Student: Which surface of the target does this binder cover?

Tutor: A mostly helical face of a molecular chaperone from Lactobacillaceae, along with neighbouring loops. It is rich in methionine and leucine, with polar residues among them. The 67-residue minibinder lays two helices against it, the first making most of the contacts. The structures and the changes in binding are all computed predictions, unconfirmed by measurement.

Student: Here is the target sequence: MKINISQLGLKKKSVDIKNTVKVVNQATKLQILMLKMDKLQLDANSDPLDVMEKSQDATDAMTEFIQRVLKLSESDMDKVADNVTMEELSNFVGYVLARIQGLTEEQWQDTLKENEDEEDPKK

And here is the starting binder: SLSPPKKKASQLLIYILKAWIPSFEAVMKKHKKEIEETGSEAAKVALARATMLRDGFKKGLAKAQAN

Backbone model:
């Protein structure tokens, strides 16, 4: 499947990836790590150093995930680090996660439009 | 109040949860369709997992925004 990477500020505009079991498992591990960070946030007794370590682990996991799945060089990842904020990186990872889980580009774009244009009085 | 490390982690979580909750909801919708069409057991497991994650992330987002 083709993944749009124009958001990363690289010369490439898209990358073709295989949605292997290994890639899906890497996505799941990243999601579980984020839930663990969320759980630490809810626990008032959590050690601040452990929270910092988990936060750094999450940041490293997102960048490593992007590099591995998109087969980007270390030079490419340095450029991404110069061009992309953490908010932008998080948005991009959310997009890649949806695509890995089987959404088409069109389905993802429909999701973006539902969140912006739709006045949902419920939910 | 939050210590500086927990405040930074909370901001990161807000960015991630706002981006990922819609992603999980779209995945849930896809698996519901697959179950209706084929009765796939793999889709039932995936739906259950995505639902638990989405619900956990919604609680986390609400907590992070309240702090």
């Amino acid at each position: 499947m083709k993944i749009n990477i124009s958001q990363l500020g690289l010369k490439k505009k898209s990358v073709d990836i295989k949605n292997t079991v290994k890639v899906v498992n890497q996505a799941t591990k990243l999601q579980i790590l984020m839930l663990k960070m969320d759980k630490l946030q809810l626990d008032a007794n959590s050690d601040p150093l452990d929270v910092m370590e988990k936060s750094q682990d999450a940041t490293d996991a997102m960048t490593e995930f992007i590099q591995r799945v998109l087969k980007l060089s270390e030079s490419d990842m340095d450029k991404v680090a110069d061009n992309v904020t953490m908010e932008e990186l998080s948005n991009f990872v959310g997009y890649v996660l949806a695509r890995i889980q089987g959404l088409t580009e069109e389905q993802w774009q429909d999701t973006l439009k539902e969140n912006e244009d739709e006045e949902d009085p419920k939910k | 109040s939050l210590s500086p490390p927990k405040k930074k982690a909370s901001q990161l979580l807000i960015y991630i949860l706002k981006a990922w909750i819609p992603s999980f909801e779209a995945v849930m919708k896809k698996h519901k369709k697959e179950i209706e069409e084929t009765g796939s057991e793999a889709a039932k497991v995936a739906l259950a997992r995505a639902t638990m994650l989405r619900d956990g992330f919604k609680k986390g987002l609400a907590k992070a925004q309240a702090n």

Each trial is compared with the parent, meaning the best design so far. Does the binder swap R49F raise, lower or preserve binding?

Tutor: It is predicted to preserve it. R49, on the binder's second helix, only grazes the target's T28. Phenylalanine rests against that threonine, but elsewhere the binder's K6 loses a hydrogen bond to the backbone of target S46. The parent stays.

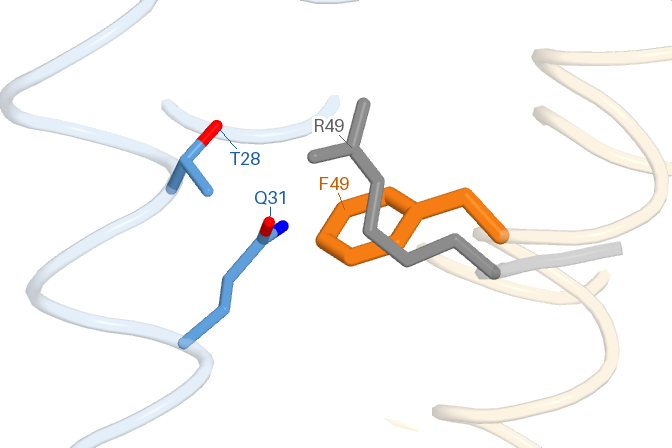
R49F beside target T28 and Q31, with the old side chain gray, the new one orange and the target's residues blue. Dashes in these pictures mark polar contacts in a single prediction; the discussion ignores those that don't recur across predictions.

Student: Could V27Y give the binder a tighter hold?

Tutor: No, the predicted hold is looser. V27, on the first helix, sits against the target's Q101 and L103. With tyrosine there is no reliable pose to inspect, but the ring may be too large for a space that suits valine.

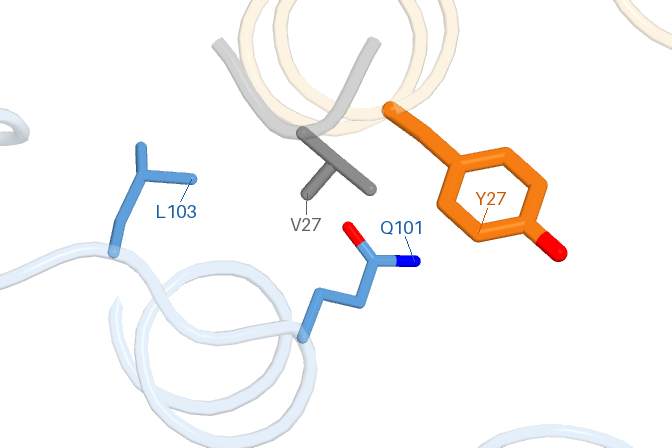
V27Y with target Q101 and L103.

Student: After A26E, does binding go down?

Tutor: Yes, it is predicted to fall sharply. The methyl group of A26, on the first helix, touches the target's L103. The variant cannot be placed with confidence, so I can only infer that a longer, charged side chain fits badly against that nonpolar neighbour.

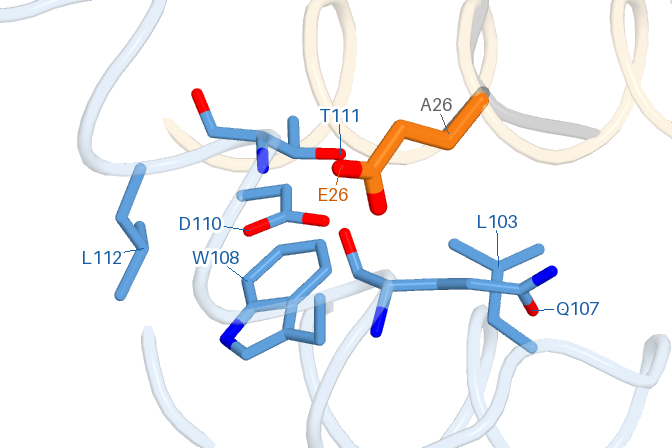
A26E laid onto the parent's pose, with target residues including L103, W108 and T111.

Student: What happens to binding if we go with K6R?

Tutor: It is roughly unchanged in the prediction. Early in the first helix, K6 hydrogen-bonds to the target's S46 side chain and the backbone of A44 and S46, and leans on S46 and V51. Arginine keeps the bonds to S46 and the packing against V51, but loses the bond to A44. Either long, positive hydrogen-bond donor seems to serve, and lysine stays.

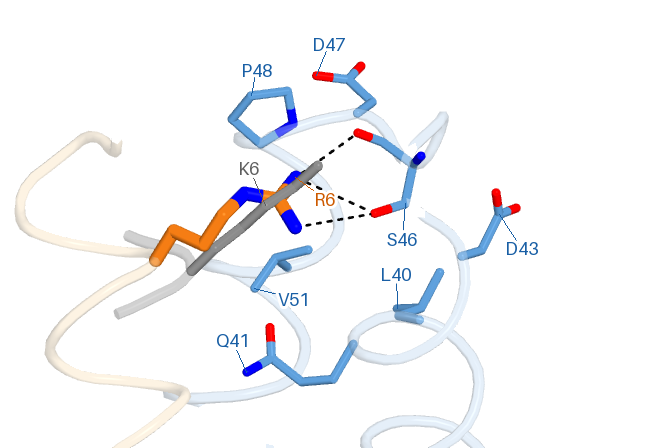
K6R with target residues including D43, S46 and V51.

Student: How does I16S fare compared with the parent?

Tutor: It is predicted to fare worse. I16, midway along the first helix, nestles against the target's M34 and M62. The serine variant has no dependable pose, but a small polar group would probably leave those methionines without their hydrophobic partner.

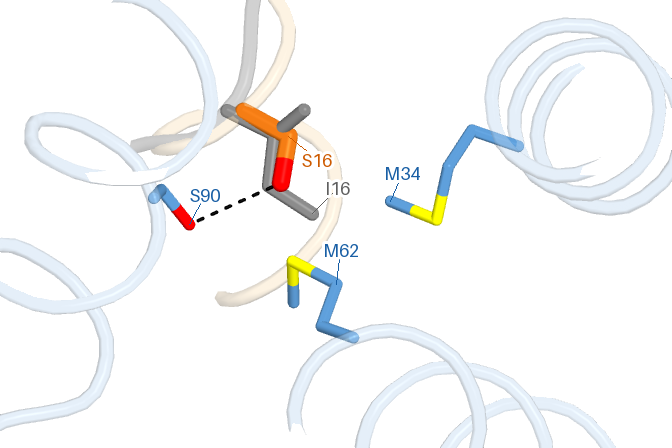
I16S with target M34, M62 and S90.

Student: Is V27A an upgrade?

Tutor: No, a predicted downgrade, and its placement is uncertain. Alanine may be too short to reach the target's Q101 and L103 as valine does. Since tyrosine also does worse, the position seems to prefer an intermediate size.

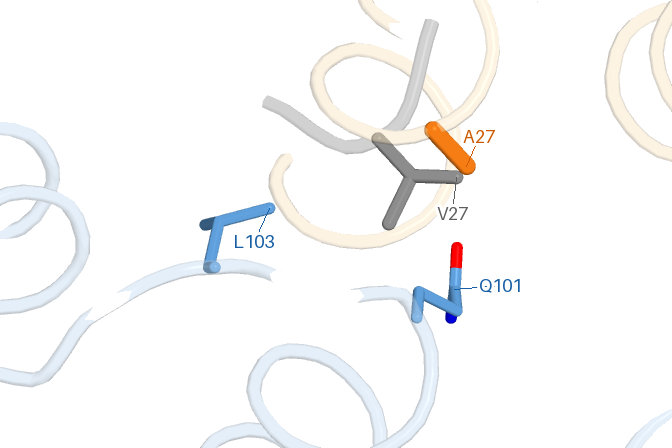
V27A with target Q101 and L103.

Student: Does P5V raise, lower or preserve binding?

Tutor: It preserves the computed binding. P5, at the start of the first helix, lies against the target's P48 and M52, and valine touches the same pair. A compact nonpolar side chain appears sufficient, with or without the ring. Proline stays.

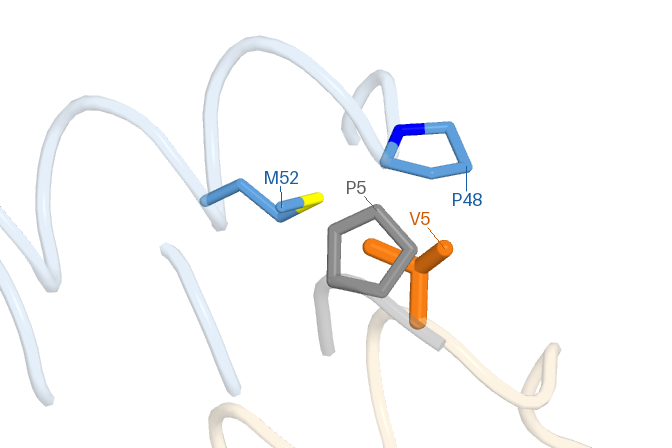
P5V with target P48 and M52.

Student: Could A26Y tighten the hold?

Tutor: No, the hold is predicted to be far looser. Alanine's contact with target L103 gives way to a complex with no trustworthy pose. Glutamate and tyrosine differ in chemistry but both cost a great deal here, which suggests that the shared problem is lack of room.

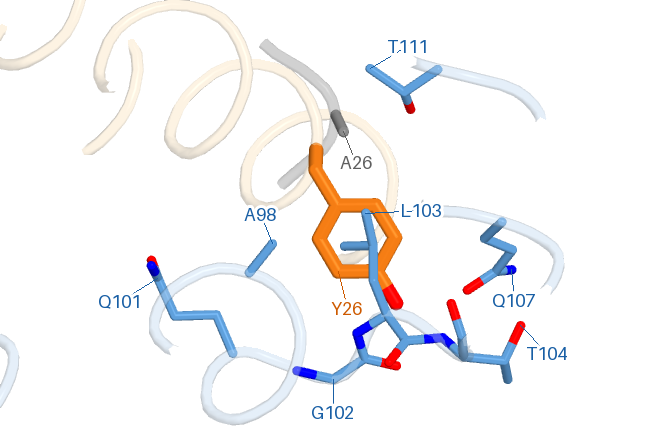
A26Y laid onto the parent's pose, with target residues including Q101, L103 and T111.

Student: Does binding drop with W20V?

Tutor: Yes, it is expected to drop. From the first helix, W20 reaches into a hydrophobic pocket formed by the target's L30, M34, M62, V93, G94 and L97, and donates a hydrogen bond to the backbone of S90. The variant's arrangement is unresolved, but valine presumably leaves much of that pocket empty.

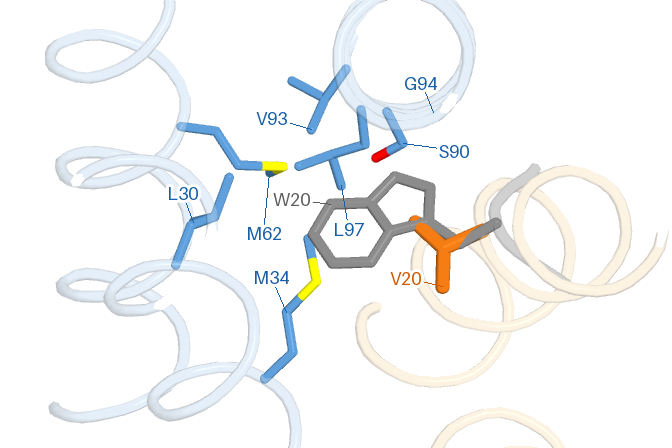
W20V with target residues including M34, M62, V93 and L97.

Student: What happens if we go with G60H?

Tutor: Very little; predicted binding is about the same. G60, on the second helix, hardly reaches the target's D38, whereas histidine presses against it and forms a hydrogen bond. Meanwhile, binder K6 loses its bond to the backbone of target S46. The changes may offset each other, or the new bond may offer little over water. The swap is not kept.

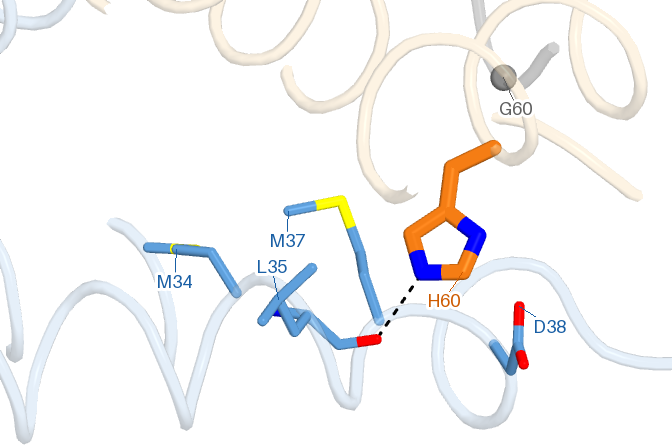
G60H with target M34, L35, M37 and D38.

Student: How does L2R compare with the parent?

Tutor: It fares about equally in the prediction. Neither residue makes lasting contact with the target from this loop near the binder's N-terminus. Elsewhere, binder K6 loses its bond to the backbone of target S46, and binder A26 and L53 lose touch with target L103 and L35, respectively. Those losses do not explain the level result. The parent is still the starting design.

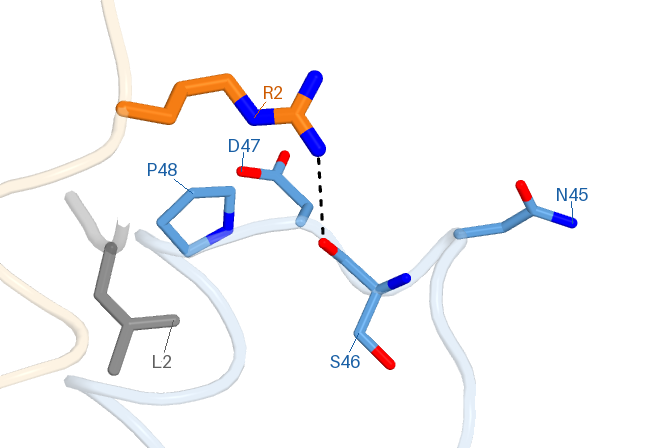
L2R with the old binder laid onto the new pose, beside target N45, S46, D47 and P48.

Student: Is S23A an upgrade?

Tutor: Yes, a predicted upgrade. S23, on the first helix, hydrogen-bonds to the backbone of the target's G94 and A98 and touches W108. Alanine gives up those bonds and settles against G94 and W108. The target's backbone there is helical and probably has its own hydrogen-bond partners already, so a methyl group may fit without the cost of stripping water from a hydroxyl. S23A is carried forward as the parent.

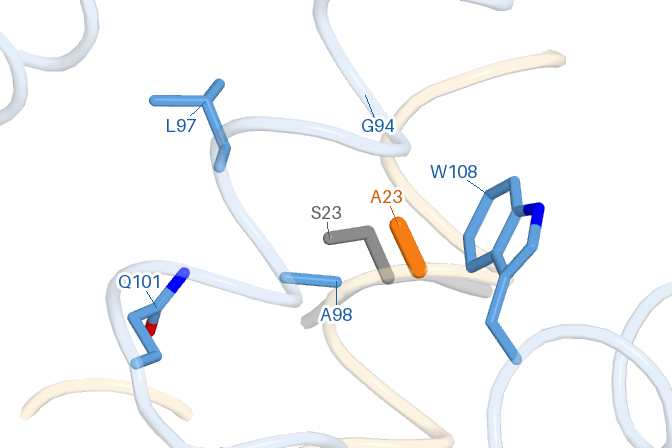
S23A with target residues including G94, A98 and W108.

Student: On that parent, does W20R raise, lower or preserve binding?

Tutor: It lowers predicted binding greatly. Tryptophan fills the pocket around the target's M34, M62 and L97, while arginine yields no convincing pose. Although arginine is long and can donate hydrogen bonds, burying its charge among those nonpolar side chains is likely to be costly.

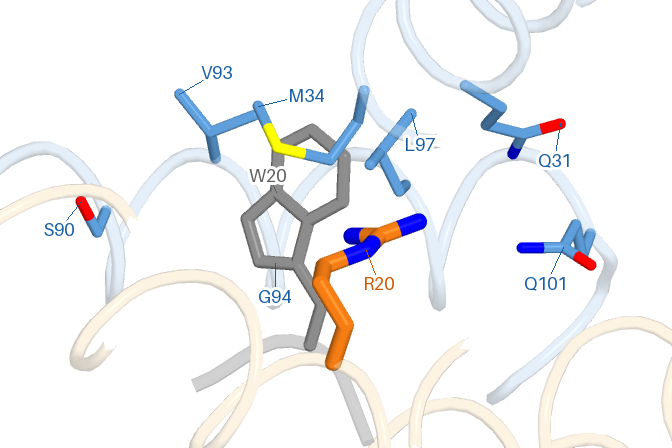
W20R laid onto the parent's pose, with target residues including M34, S90 and L97.

Student: Could A23I give a tighter hold?

Tutor: No, a much looser one is predicted. A23 lies against the target's W108 and G94, whose lack of a side chain lets the helices approach closely. The variant cannot be positioned reliably, but branched isoleucine plausibly wedges them apart.

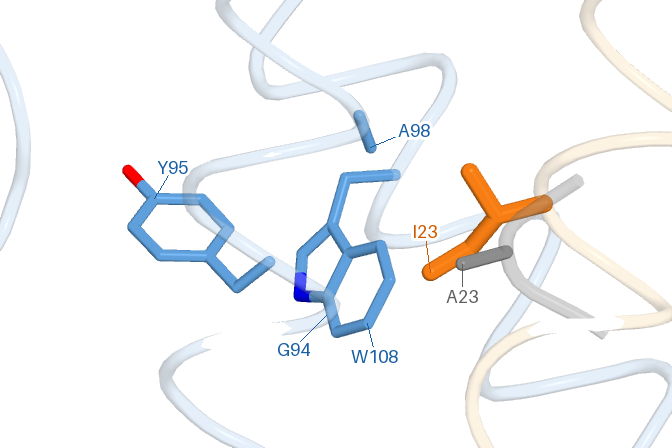
A23I with target G94, Y95, A98 and W108.

Student: And after A23N, does binding go down?

Tutor: Yes, steeply, according to the prediction. No clear pose replaces alanine's fit against target G94 and W108. Polar asparagine and nonpolar isoleucine both do far worse, while the smaller serine is accommodated. Size therefore seems to matter first here, and polarity second.

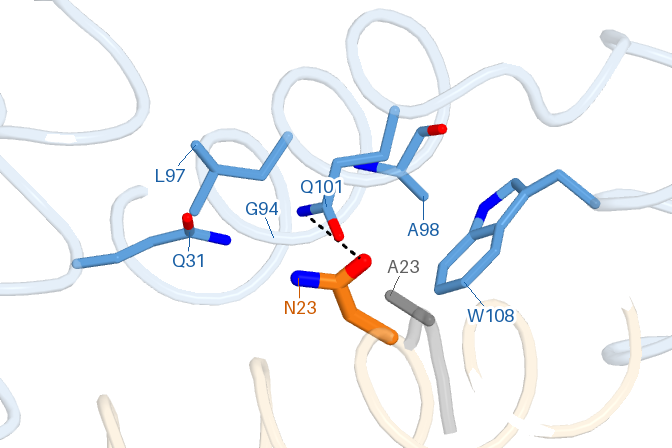
A23N with target residues including G94, L97, A98 and W108.

Student: What happens to binding with L13F?

Tutor: Predicted binding gets weaker. In this parent, L13 on the first helix contacts the target's M34, M37, D38 and Q41. Phenylalanine keeps only M37 and Q41. Binder P5 also loses target M52, and binder K6 loses its hydrogen bonds to target S46. The rigid ring may fit less closely and nudge the start of the helix out of place.

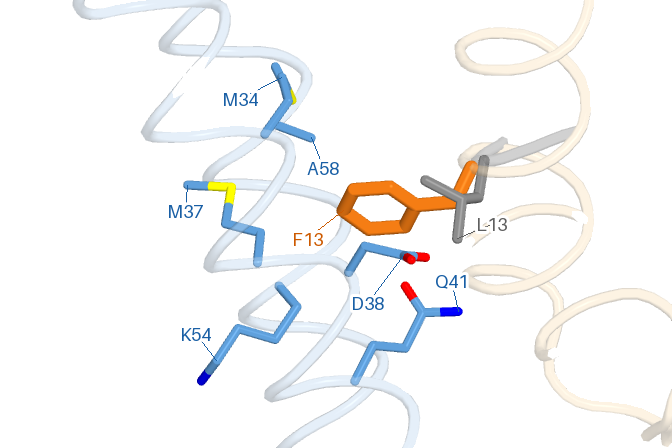
L13F with target residues including M34, M37, D38 and Q41.

Student: How does L17Y fare next to the parent?

Tutor: It is predicted to fare far better. L17, on the first helix, merely brushes the target's M34 and D38. Tyrosine lies against M34 and hydrogen-bonds to its backbone, so its extra reach and hydroxyl seem to put an underused position to work. The gain comes even though binder K6 loses its bond to the target's S46 side chain and a contact with P48. The parent becomes L17Y/S23A.

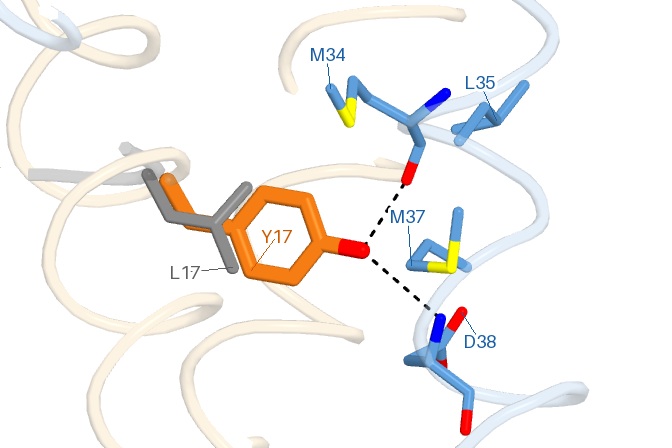
L17Y with target M34, L35, M37 and D38.

Student: Is W20F an upgrade?

Tutor: Yes, it is computed to be one. Phenylalanine keeps the target's M34, V93, G94 and L97, giving up L30, M62 and the bond to the S90 backbone. Given the valine and arginine results, the pocket seems to want a nonpolar aromatic ring, and the smaller ring may seat more easily.

Other contacts shift too, so the cause is uncertain. Binder K6 regains its bond to the target's S46 side chain. Binder K63 bonds to the backbone of target D38 and leaves target L42, which binder N67 now touches. Binder A9 and L13 lose contact with target Q41 and D38, respectively. W20F is kept.

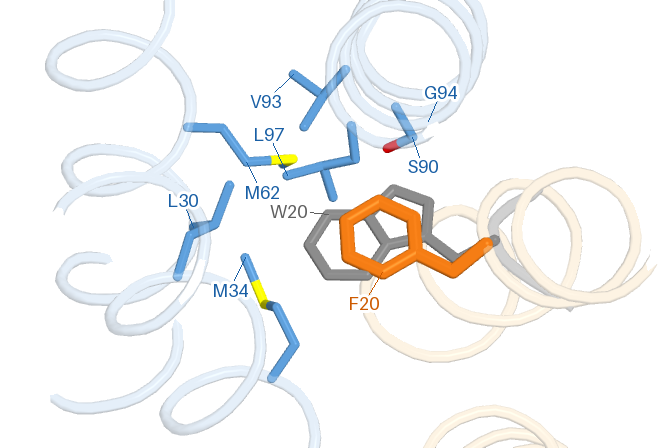
W20F with target residues including M34, V93, G94 and L97.

Student: Which design ranks best overall?

Tutor: L17Y/W20F/S23A, which is predicted to bind far better than the start and has a confidently modelled interface. Its sequence is: SLSPPKKKASQLLIYIYKAFIPAFEAVMKKHKKEIEETGSEAAKVALARATMLRDGFKKGLAKAQAN

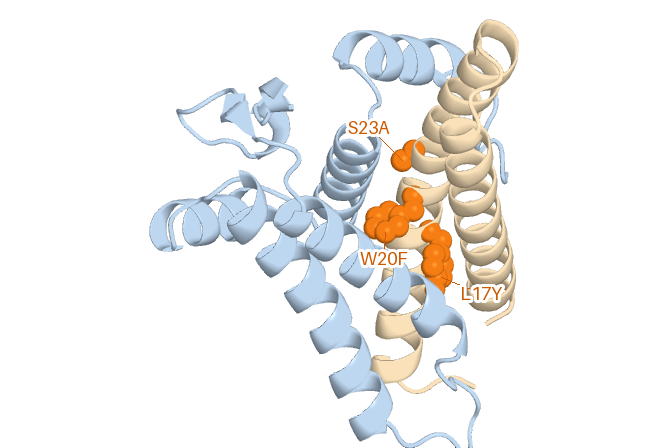
The whole final complex, with the target pale blue, the binder pale orange and the side chains of L17Y/W20F/S23A as orange spheres.

Student: So what does this target want from a binder?

Tutor: The predictions favor a first helix with a closely fitted, largely hydrophobic face. At its centre, binder I16 covers target M34 and M62, binder F20 fills the pocket by target V93, G94 and L97, and binder Y17 hydrogen-bonds to the backbone of target M34 and D38 in the best design. Leucine is preferred to phenylalanine at binder position 13.

Further along, they favor small side chains: alanine at 23 against target G94 and W108, alanine at 26 against target L103, and the somewhat larger valine at 27 beside target Q101. Binder positions 2, 5, 6, 49 and 60 tolerate the swaps tried, with no clear gain.

They argue against bulk at 23 or 26, a small polar residue at 16, a small or charged one at 20, and a much larger or smaller one at 27. Nor do they reward hydrogen bonds for their own sake: at 20 and 23, they favor a nonpolar side chain of suitable size even though it gives up bonding to the target's backbone.